# Side-chain preferences at a nanobody interface with a PqqD family protein

The target, a PqqD family protein from Enterobacterales: MNEKFFFISEDVKWKEVNESIIIDPDYALNSTAAFVFKRITDGLSNLQIADALSMEFDADISVITADLEDLLQDMQEEKIIKEATQRN

The starting nanobody (VHH): EVQLVESGGGLVQAGGSLRLSCAASGFPISDNLMDWYRQAPGKQRVVVASITKRGYRIYSNSVKGRFTISRDNAKNTVYLQMNSLKPEDTAVYYCAAIVILTEEEVQRYWGQGTQVTVSS

This is the structural model for those sequences.
């Protein structure tokens, strides 16, 4: 998995309610997606999010990596997040 | 100009401890993700610890429970406390920062690295 960073898309309105993330108007992220979303707001890369998920859910890193790639792709396709441009 | 300067590396026996420091200039560490990476001989550079702007700390499985990342925002310095060192921890350790350049651009900056050698 190549290192990538993300921002929450500027057009996305959201709020945190009791550890859940609600995307306007009424789209609640499931617990895994909410955890990943919050780590994106923390500035973590995809690789660091995988480590955080492994710590949080005590799961095999190879399984986490594949699931995370799918989740991040879904969030990009739904325009919830946008991949950051990395300068050298 | 962004600069990161690591110090505190050296030779230590297995089971020993070291504390690495990373002095940052050109940006406030309090606003940025700060990382420690390491690169063992012949291996890829991999992240071992991170601290977010909110203070959330993340560790790789290989160092969890033995290493502690911390920071002193007033000194603009990040630390890595390394306990229970093993020969496999031998590597060059790098401090890194992800700095936001624009609304949609980031850049990673690296320190020069500091050698940690753990003898059996």
């Amino acid at each position: 998995m190549n290192e990538k960073f993300f921002f929450i898309s500027e057009d996305v309105k959201w709020k945190e309610v009791n550890e859940s993330i609600i995307i306007d108007p009424d789209y609640a992220l499931n617990s895994t997606a909410a955890f990943v979303f919050k780590r994106i707001t923390d500035g973590l890369s995809n690789l660091q999010i995988a480590d955080a998920l492994s710590m949080e859910f005590d799961a095999d890193i190879s399984v986490i990596t594949a699931d995370l790639e799918d989740l991040l792709q879904d969030m990009q396709e739904e325009k919830i997040i946008k991949e950051a441009t990395q300068r050298n | 100009e962004v600069q990161l300067v690591e110090s505190g590396g050296g030779l230590v026996q297995a089971g020993g401890s070291l504390r690495l420091s990373c002095a940052a200039s050109g940006f406030p560490i309090s606003d940025n993700l700060m990382d420690w990476y390491r690169q063992a001989p012949g291996k890829q550079r991999v992240v071992v610890a991170s601290i977010t702007k909110r203070g959330y700390r993340i560790y790789s499985n290989s160092v969890k429970g033995r290493f502690t990342i911390s920071r002193d925002n007033a000194k603009n310095t990040v630390y890595l406390q390394m306990n229970s060192l093993k020969p496999e921890d031998t590597a060059v350790y790098y401090c890194a920062a992800i700095v936001i350049l624009t609304e949609e651009e980031v850049q990673r900056y690296w320190g020069q690295g500091t050698q940690v050698t753990v003898s059996s």

The site has two parts. The nanobody's CDR1 and CDR2 meet a helical face of the target, where L44 and A52 lie among polar residues such as R39, D42 and Q48. CDR3 runs along the target's C-terminal tail, around T85 to R87, and reaches its strand residues F5 and F7.

Residues are numbered sequentially along each chain, without an antibody scheme. Every substitution is in the nanobody, and each variant is built on and compared with the best design so far, the current lead. All structures and binding effects are model predictions, and experiments might show otherwise.

## CDR2 and CDR3 at the polar parts of the site

Our model suggests that S50K with E105D hinders recognition of the target. Originally, S50 hydrogen-bonds to target Q48, and E105 rests against target T85 and R87. The variant cannot be placed reliably on the target, so its contacts offer no explanation, and the starting design remains the lead.

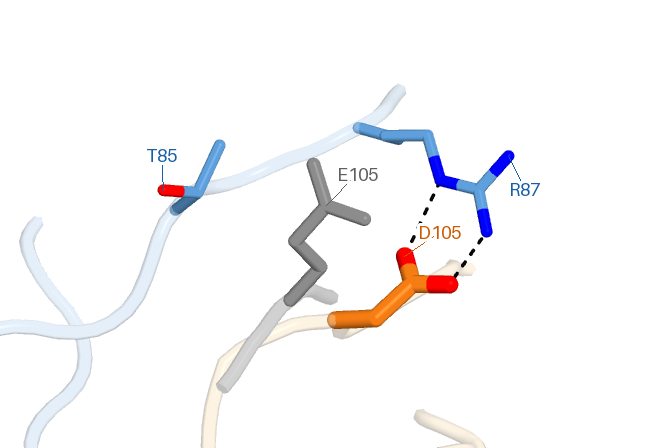
E105D beside target T85 and R87, with the old side chain in gray, the new one in orange and target residues in blue. In every panel, a dashed line is a polar contact in that particular model; the text goes by what most predictions agree on, which may be fewer bonds.

The model suggests that L101W leaves affinity about where it was. Tryptophan lies against target R87 as leucine does, so the larger ring seems to add little. Elsewhere, new contacts form with target M55 and F7 while the salt bridge to target K82 is lost. Leucine stays.

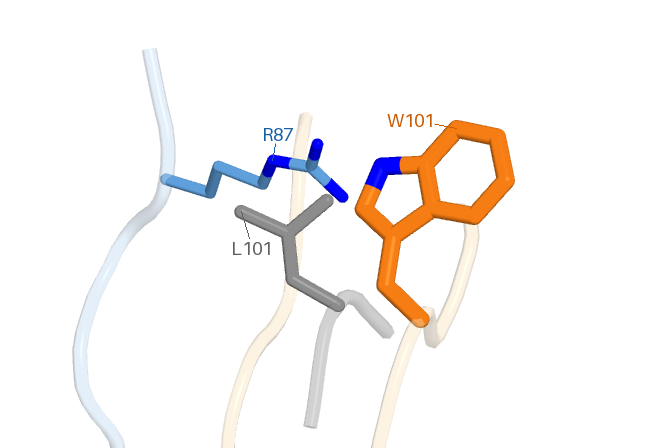
L101W beside target R87.

Adding R54N to the binder is expected to make binding tighter. In CDR2, arginine hydrogen-bonds to target T41 and forms a salt bridge with target D42. Asparagine instead hydrogen-bonds to D42, and nearby binder Y56 gains contact with target A52. A shorter polar side chain may let the loop settle better, even at the cost of a charge pair. This variant becomes the current lead.

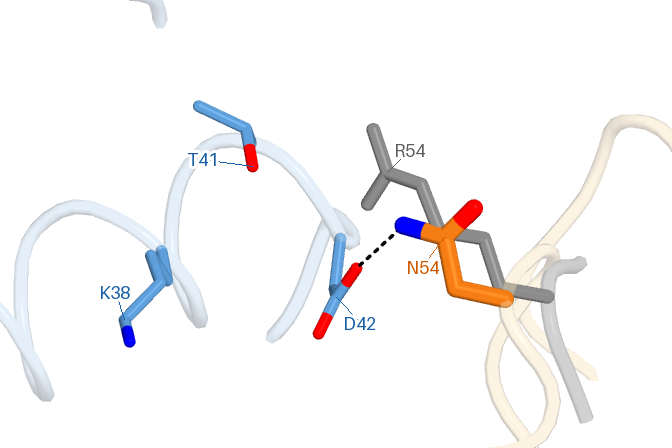
R54N with target K38, T41 and D42.

## CDR3 along the strands and tail

I would call I98Y with E105V a predicted loss for binding. Tyrosine keeps isoleucine's contact with target F5. Valine still touches target R87, but gives up glutamate's salt bridge to it and its contact with target T85. Binder E104 also loses its salt bridge to target K82. Either substitution could be responsible, and neither is kept.

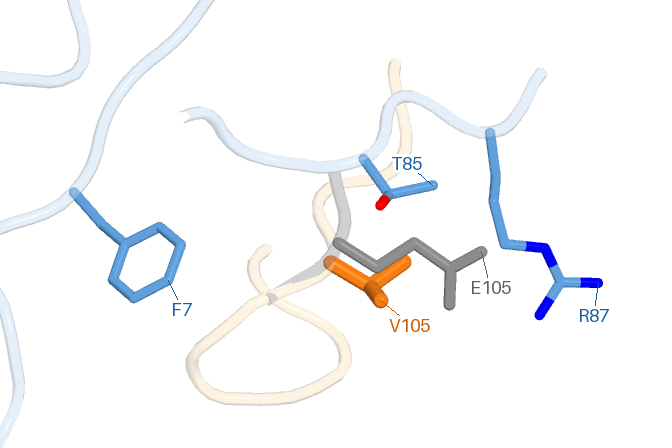
E105V with target F7, T85 and R87.

Our model suggests that E104G has little effect on recognition. Glycine loses the salt bridge to target K82, but also removes a negative charge near target E10, and the backbone hydrogen bond to target T85 survives. The lost attraction and the relieved repulsion may roughly cancel. The lead is unchanged.

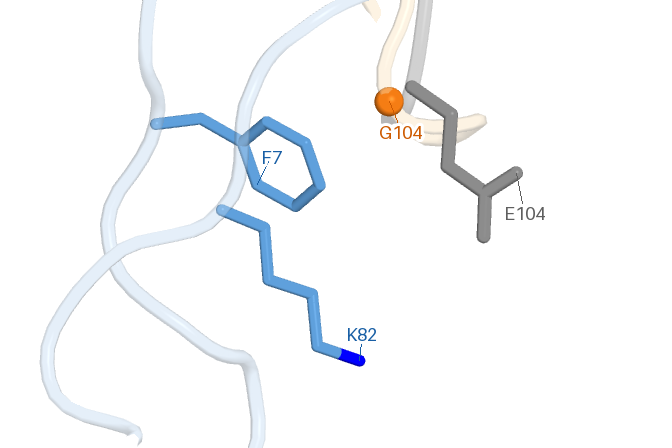
E104G with target F7 and K82.

With T102E, modelled affinity stays roughly where it was. Threonine only grazes target F7, and glutamate finds no lasting partner, which suggests that this position contributes little. The substitution is not carried forward.

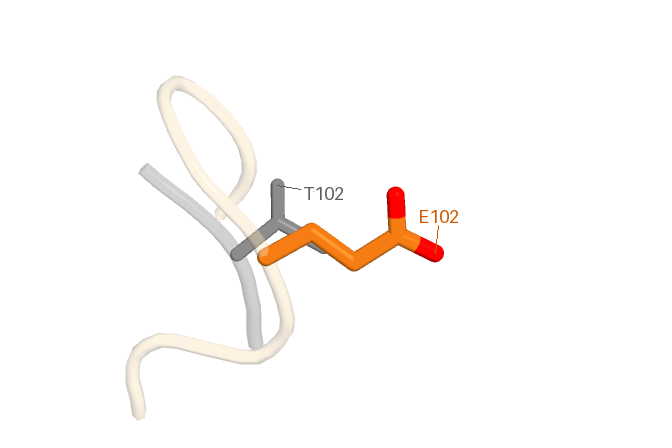
T102E, with no target residue near enough to be drawn.

## CDR1 and CDR2 on the helical face

Introducing I58L should, by the model's account, make binding much tighter. Isoleucine at this CDR2 position touches target L44, D51 and A52, whereas leucine lies along the target helix against Q48, D51, A52 and M55. Its neighbours also gain: binder T52 hydrogen-bonds to target D42, and binder Y56 reaches target L44. The two side chains are isomers, so the benefit probably comes from shape, with a branch farther from the backbone fitting the helix better. I58L joins R54N in the current lead.

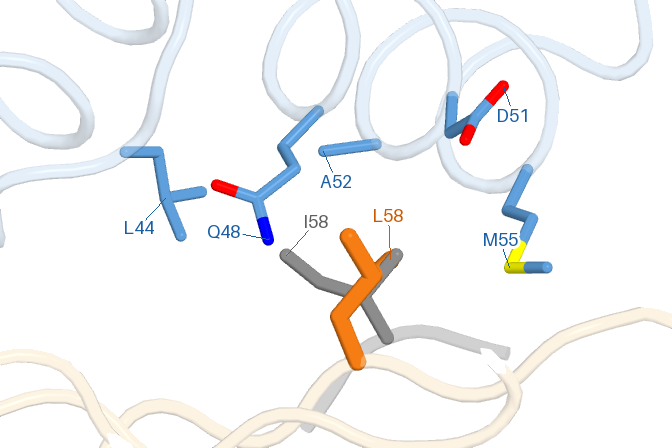
I58L with target L44, Q48, D51, A52 and M55.

I would count L33I with Y59N as a large predicted loss for binding. In CDR1, isoleucine keeps leucine's contact with target L44 and adds target G43. Position 59 in CDR2 only brushes target M55 with either side chain. The hydrogen bond from binder T52 to target D42 disappears, which may signal a disturbed fit, but the effect cannot be assigned to one substitution. Both are discarded.

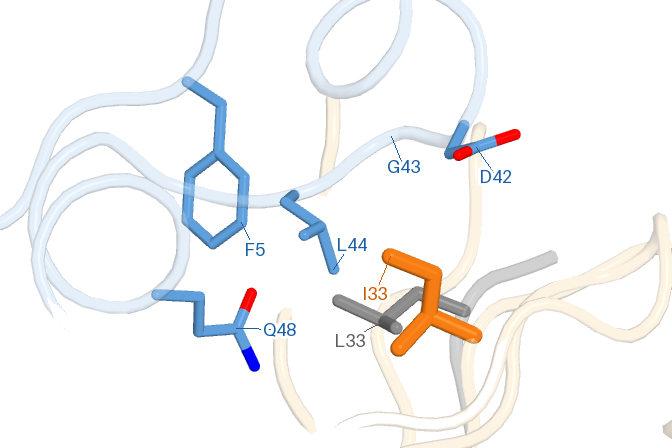
L33I with target F5, D42, G43, L44 and Q48.

## CDR3 around target F5

Our model suggests that R108Y hinders recognition. Arginine forms a salt bridge with target E3, while tyrosine hydrogen-bonds to it and lies against both E3 and target F5. Binder I100 also loses contact with target F7. The added aromatic packing apparently fails to repay these losses, and arginine is retained.

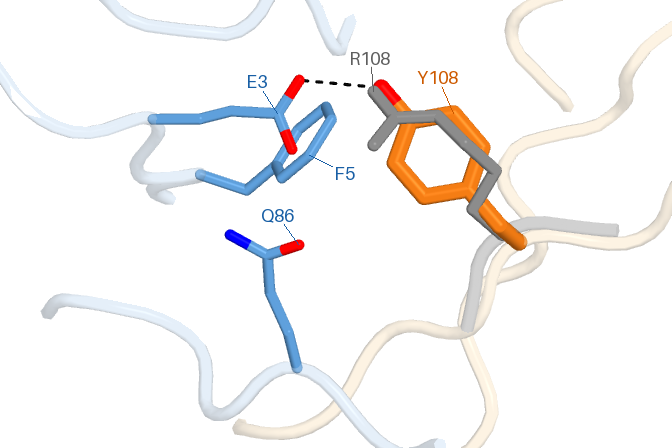
R108Y with target E3, F5 and Q86.

The model suggests that I98W leaves affinity far lower than before. Tryptophan still touches target F5 and also reaches target Q86, but binder V106 parts from target F5 and A84, and binder L33 from target L44. The bulky ring plausibly makes room for itself at the expense of packing on both parts of the site. It is not kept.

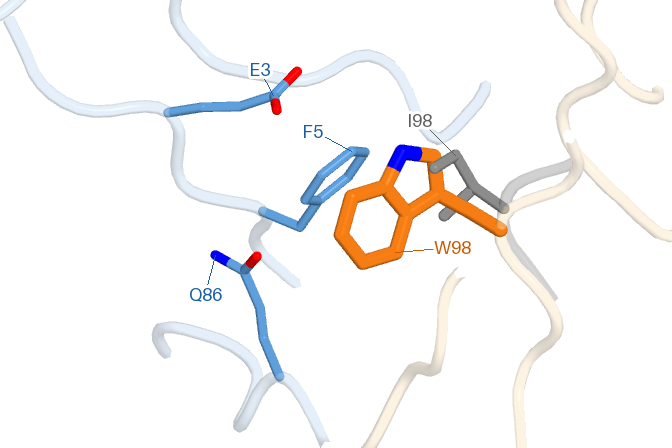
I98W with target E3, F5 and Q86.

## The surface around target D42, L44 and Q48

Adding L33T is predicted to make binding much weaker. Threonine exchanges leucine's packing against target L44 for a hydrogen bond to the backbone of target D42, while binder T52 loses its own bond to D42. Both replacements tried at position 33 branch next to the backbone, so shape may matter alongside hydrophobicity, although L33I is not tested alone. The lead keeps leucine.

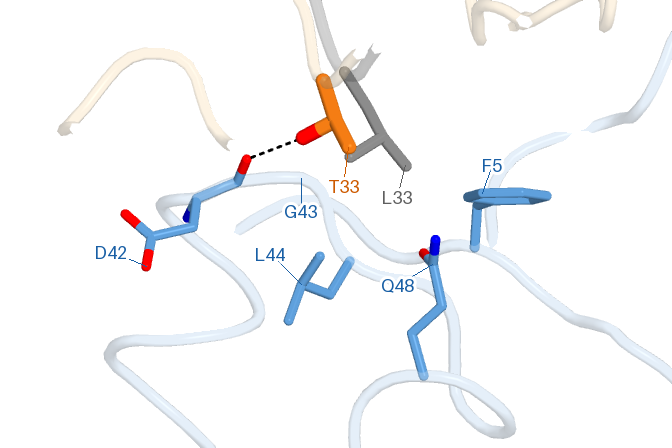
L33T with target F5, D42, G43, L44 and Q48.

I would call L58D with Q107D a major setback for predicted binding. In the current lead, L58 lies along the target helix and Q107, in CDR3, rests on target R87. The variant has no dependable modelled arrangement on the target. Replacing leucine with a negative charge beside target D51 is a plausible cause, but the two substitutions cannot be separated, and both are dropped.

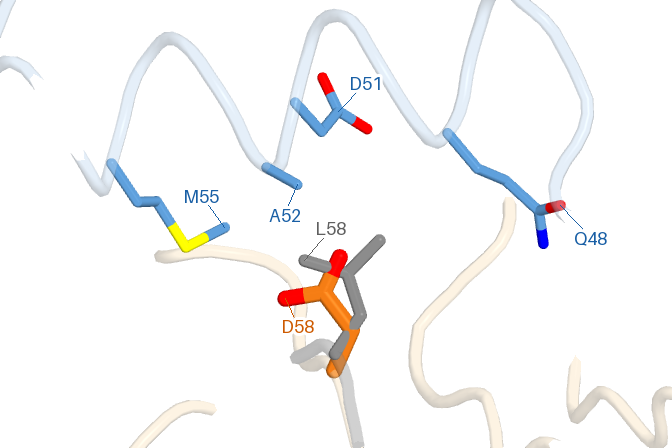
L58D with target Q48, D51, A52 and M55.

Our model suggests that Y56Q severely hinders recognition. This CDR2 tyrosine spans target R39, L44 and A52, whereas glutamine offers only a hydrogen bond to R39. Nearby contacts shift as well: binder T52 loses its bond to target D42 and its contact with target L44, and binder L58 trades target Q48 for L44. The ring appears both to cover the surface and to position its neighbours, and it stays in the lead.

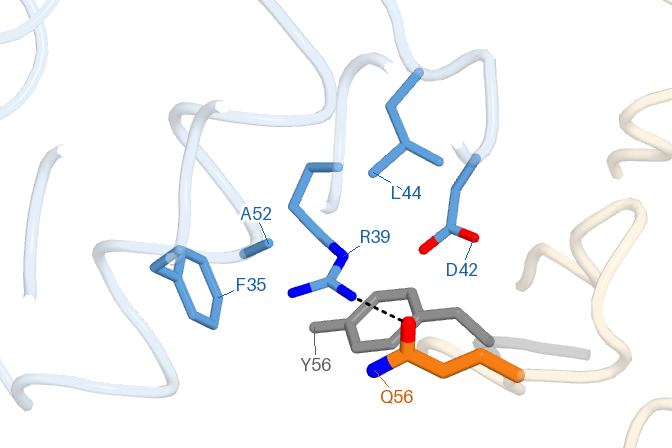
Y56Q with target F35, R39, D42, L44 and A52.

Combining Y56Q with T102R leaves modelled affinity far below that of the current lead. Glutamine again replaces the ring's packing with a hydrogen bond to target R39. In CDR3, arginine exchanges a glancing contact with target F7 for a position near the like charge of target R87. That may be unfavourable, but Y56Q alone is enough for a large loss. Neither is adopted.

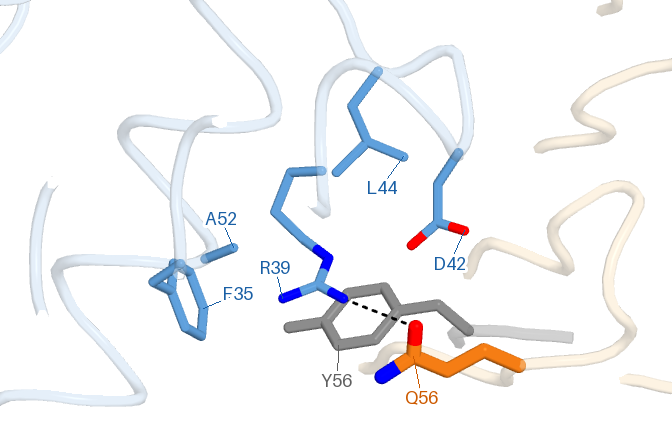
Y56Q in the paired variant, with target F35, R39, D42, L44 and A52.

Introducing L58Y is expected to make binding much weaker. Tyrosine gives up leucine's contacts along the target helix to lie against and hydrogen-bond with target R39. Binder T52 again loses its bond to target D42 and its contact with target L44. The ring is probably too large for the space that leucine occupies, and the lead stands.

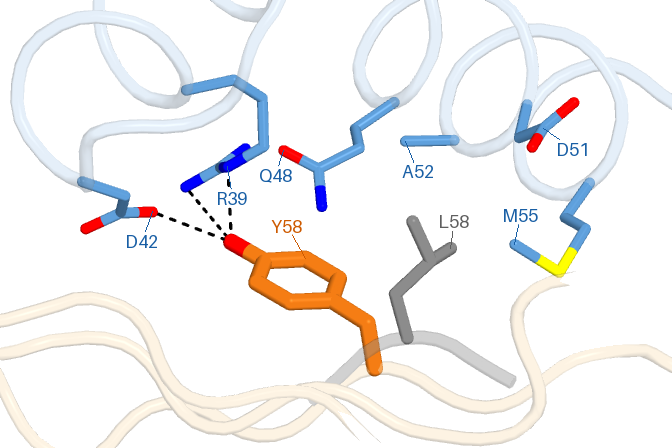
L58Y with target R39, D42, Q48, D51, A52 and M55.

I would call I29V with T52S a predicted gain for binding. Position 29 in CDR1 has no persistent target contact before or after. In CDR2, serine keeps threonine's hydrogen bond and packing with target D42 but no longer touches target L44. Binder N54 gains a hydrogen bond to the backbone of target T41, and binder Y56 now touches D42. Removing a methyl group may let CDR2 sit closer, although an indirect effect of I29V cannot be excluded. Both enter the current lead.

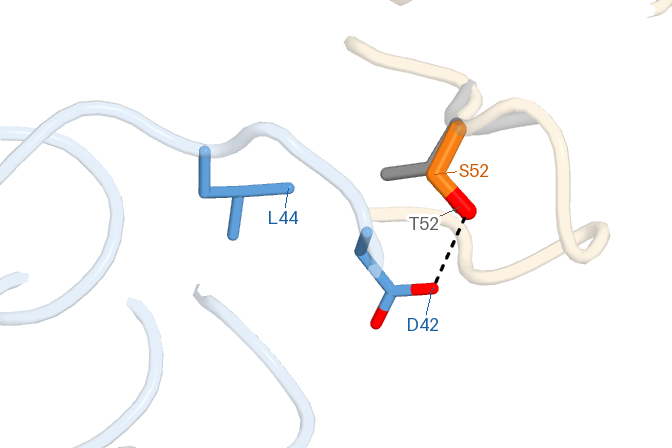
T52S with target D42 and L44.

Our model suggests that S50K on its own strongly hinders recognition. Serine's hydrogen bond to target Q48 gives way to simple packing, and binder L58 loses contact with target Q48 and D51. The long lysine seems to crowd this patch, which could also account for the earlier result with S50K and E105D. Serine is retained.

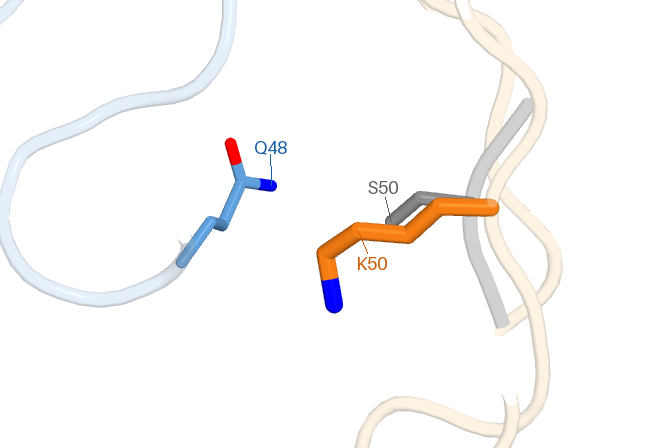
S50K beside target Q48.

## CDR3 against the strand phenylalanines

The model suggests that I98V leaves affinity about where it was. Valine touches target F5 just as isoleucine does, and other contacts are unchanged. The position appears to tolerate a small trim far better than the bulk of tryptophan. The lead keeps isoleucine.

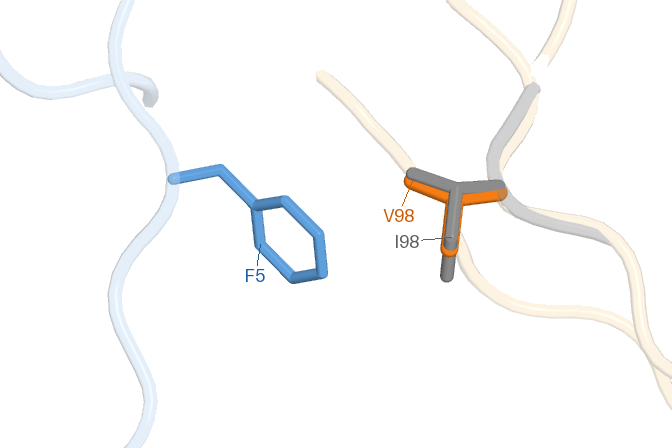
I98V beside target F5.

Adding I100V should make little difference to predicted binding. Both side chains rest against target F7, so isoleucine's extra carbon seems dispensable. The current lead is unchanged.

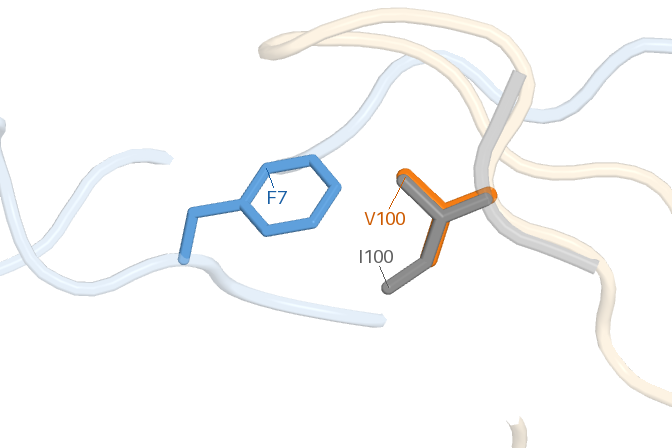
I100V beside target F7.

## The interface as a whole

The best design carries I29V, T52S, R54N and I58L. It is predicted to bind far better than the starting nanobody, and its interface is modelled with confidence.

Its sequence is: EVQLVESGGGLVQAGGSLRLSCAASGFPVSDNLMDWYRQAPGKQRVVVASISKNGYRLYSNSVKGRFTISRDNAKNTVYLQMNSLKPEDTAVYYCAAIVILTEEEVQRYWGQGTQVTVSS

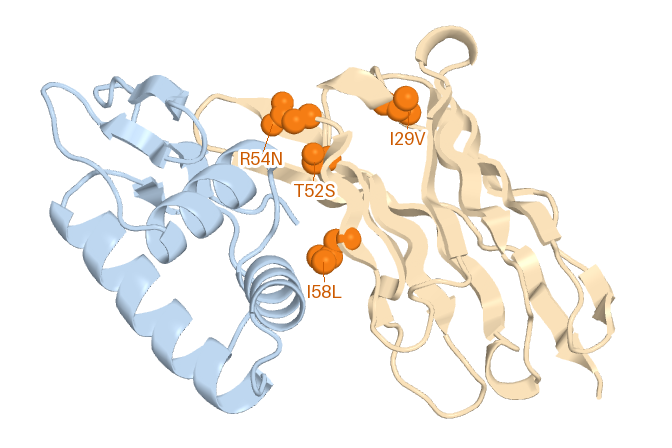
The final complex, with the target in pale blue, the binder in pale orange and the side chains that differ from the start as orange spheres.

On the helical face, the predictions favor closely fitted hydrophobic side chains with compact polar neighbours. Leucine at binder position 58 follows the target helix from Q48 to M55, tyrosine at 56 covers target R39, D42, L44 and A52, and leucine at 33 meets target L44. Around them, binder N54 and S52 hydrogen-bond to the target's T41–D42 edge, although serine at 52 is tested only together with I29V. Binder S50 and the unvaried D35 hydrogen-bond to target Q48.

In CDR3, the predictions favor preserving the existing arrangement: modest aliphatic side chains at 98 and 100 against target F5 and F7, and arginine at 108 opposite target E3. Binder residues 104 and 106 pair through their backbones with the target's tail, and V106, also unvaried, touches both target phenylalanines. Positions 101, 102 and 104 accept the single substitutions tried without clear gain or loss.

The changes to avoid, on these predictions, are large rings at binder positions 58 and 98, lysine at 50, polar replacements for the packing residues at 33 and 56, loss of the positive charge at 108, and probably an acid at 58. Several of these create a new hydrogen bond or contact and still lower predicted affinity, so a substitution is best judged together with its effect on the neighbouring residues.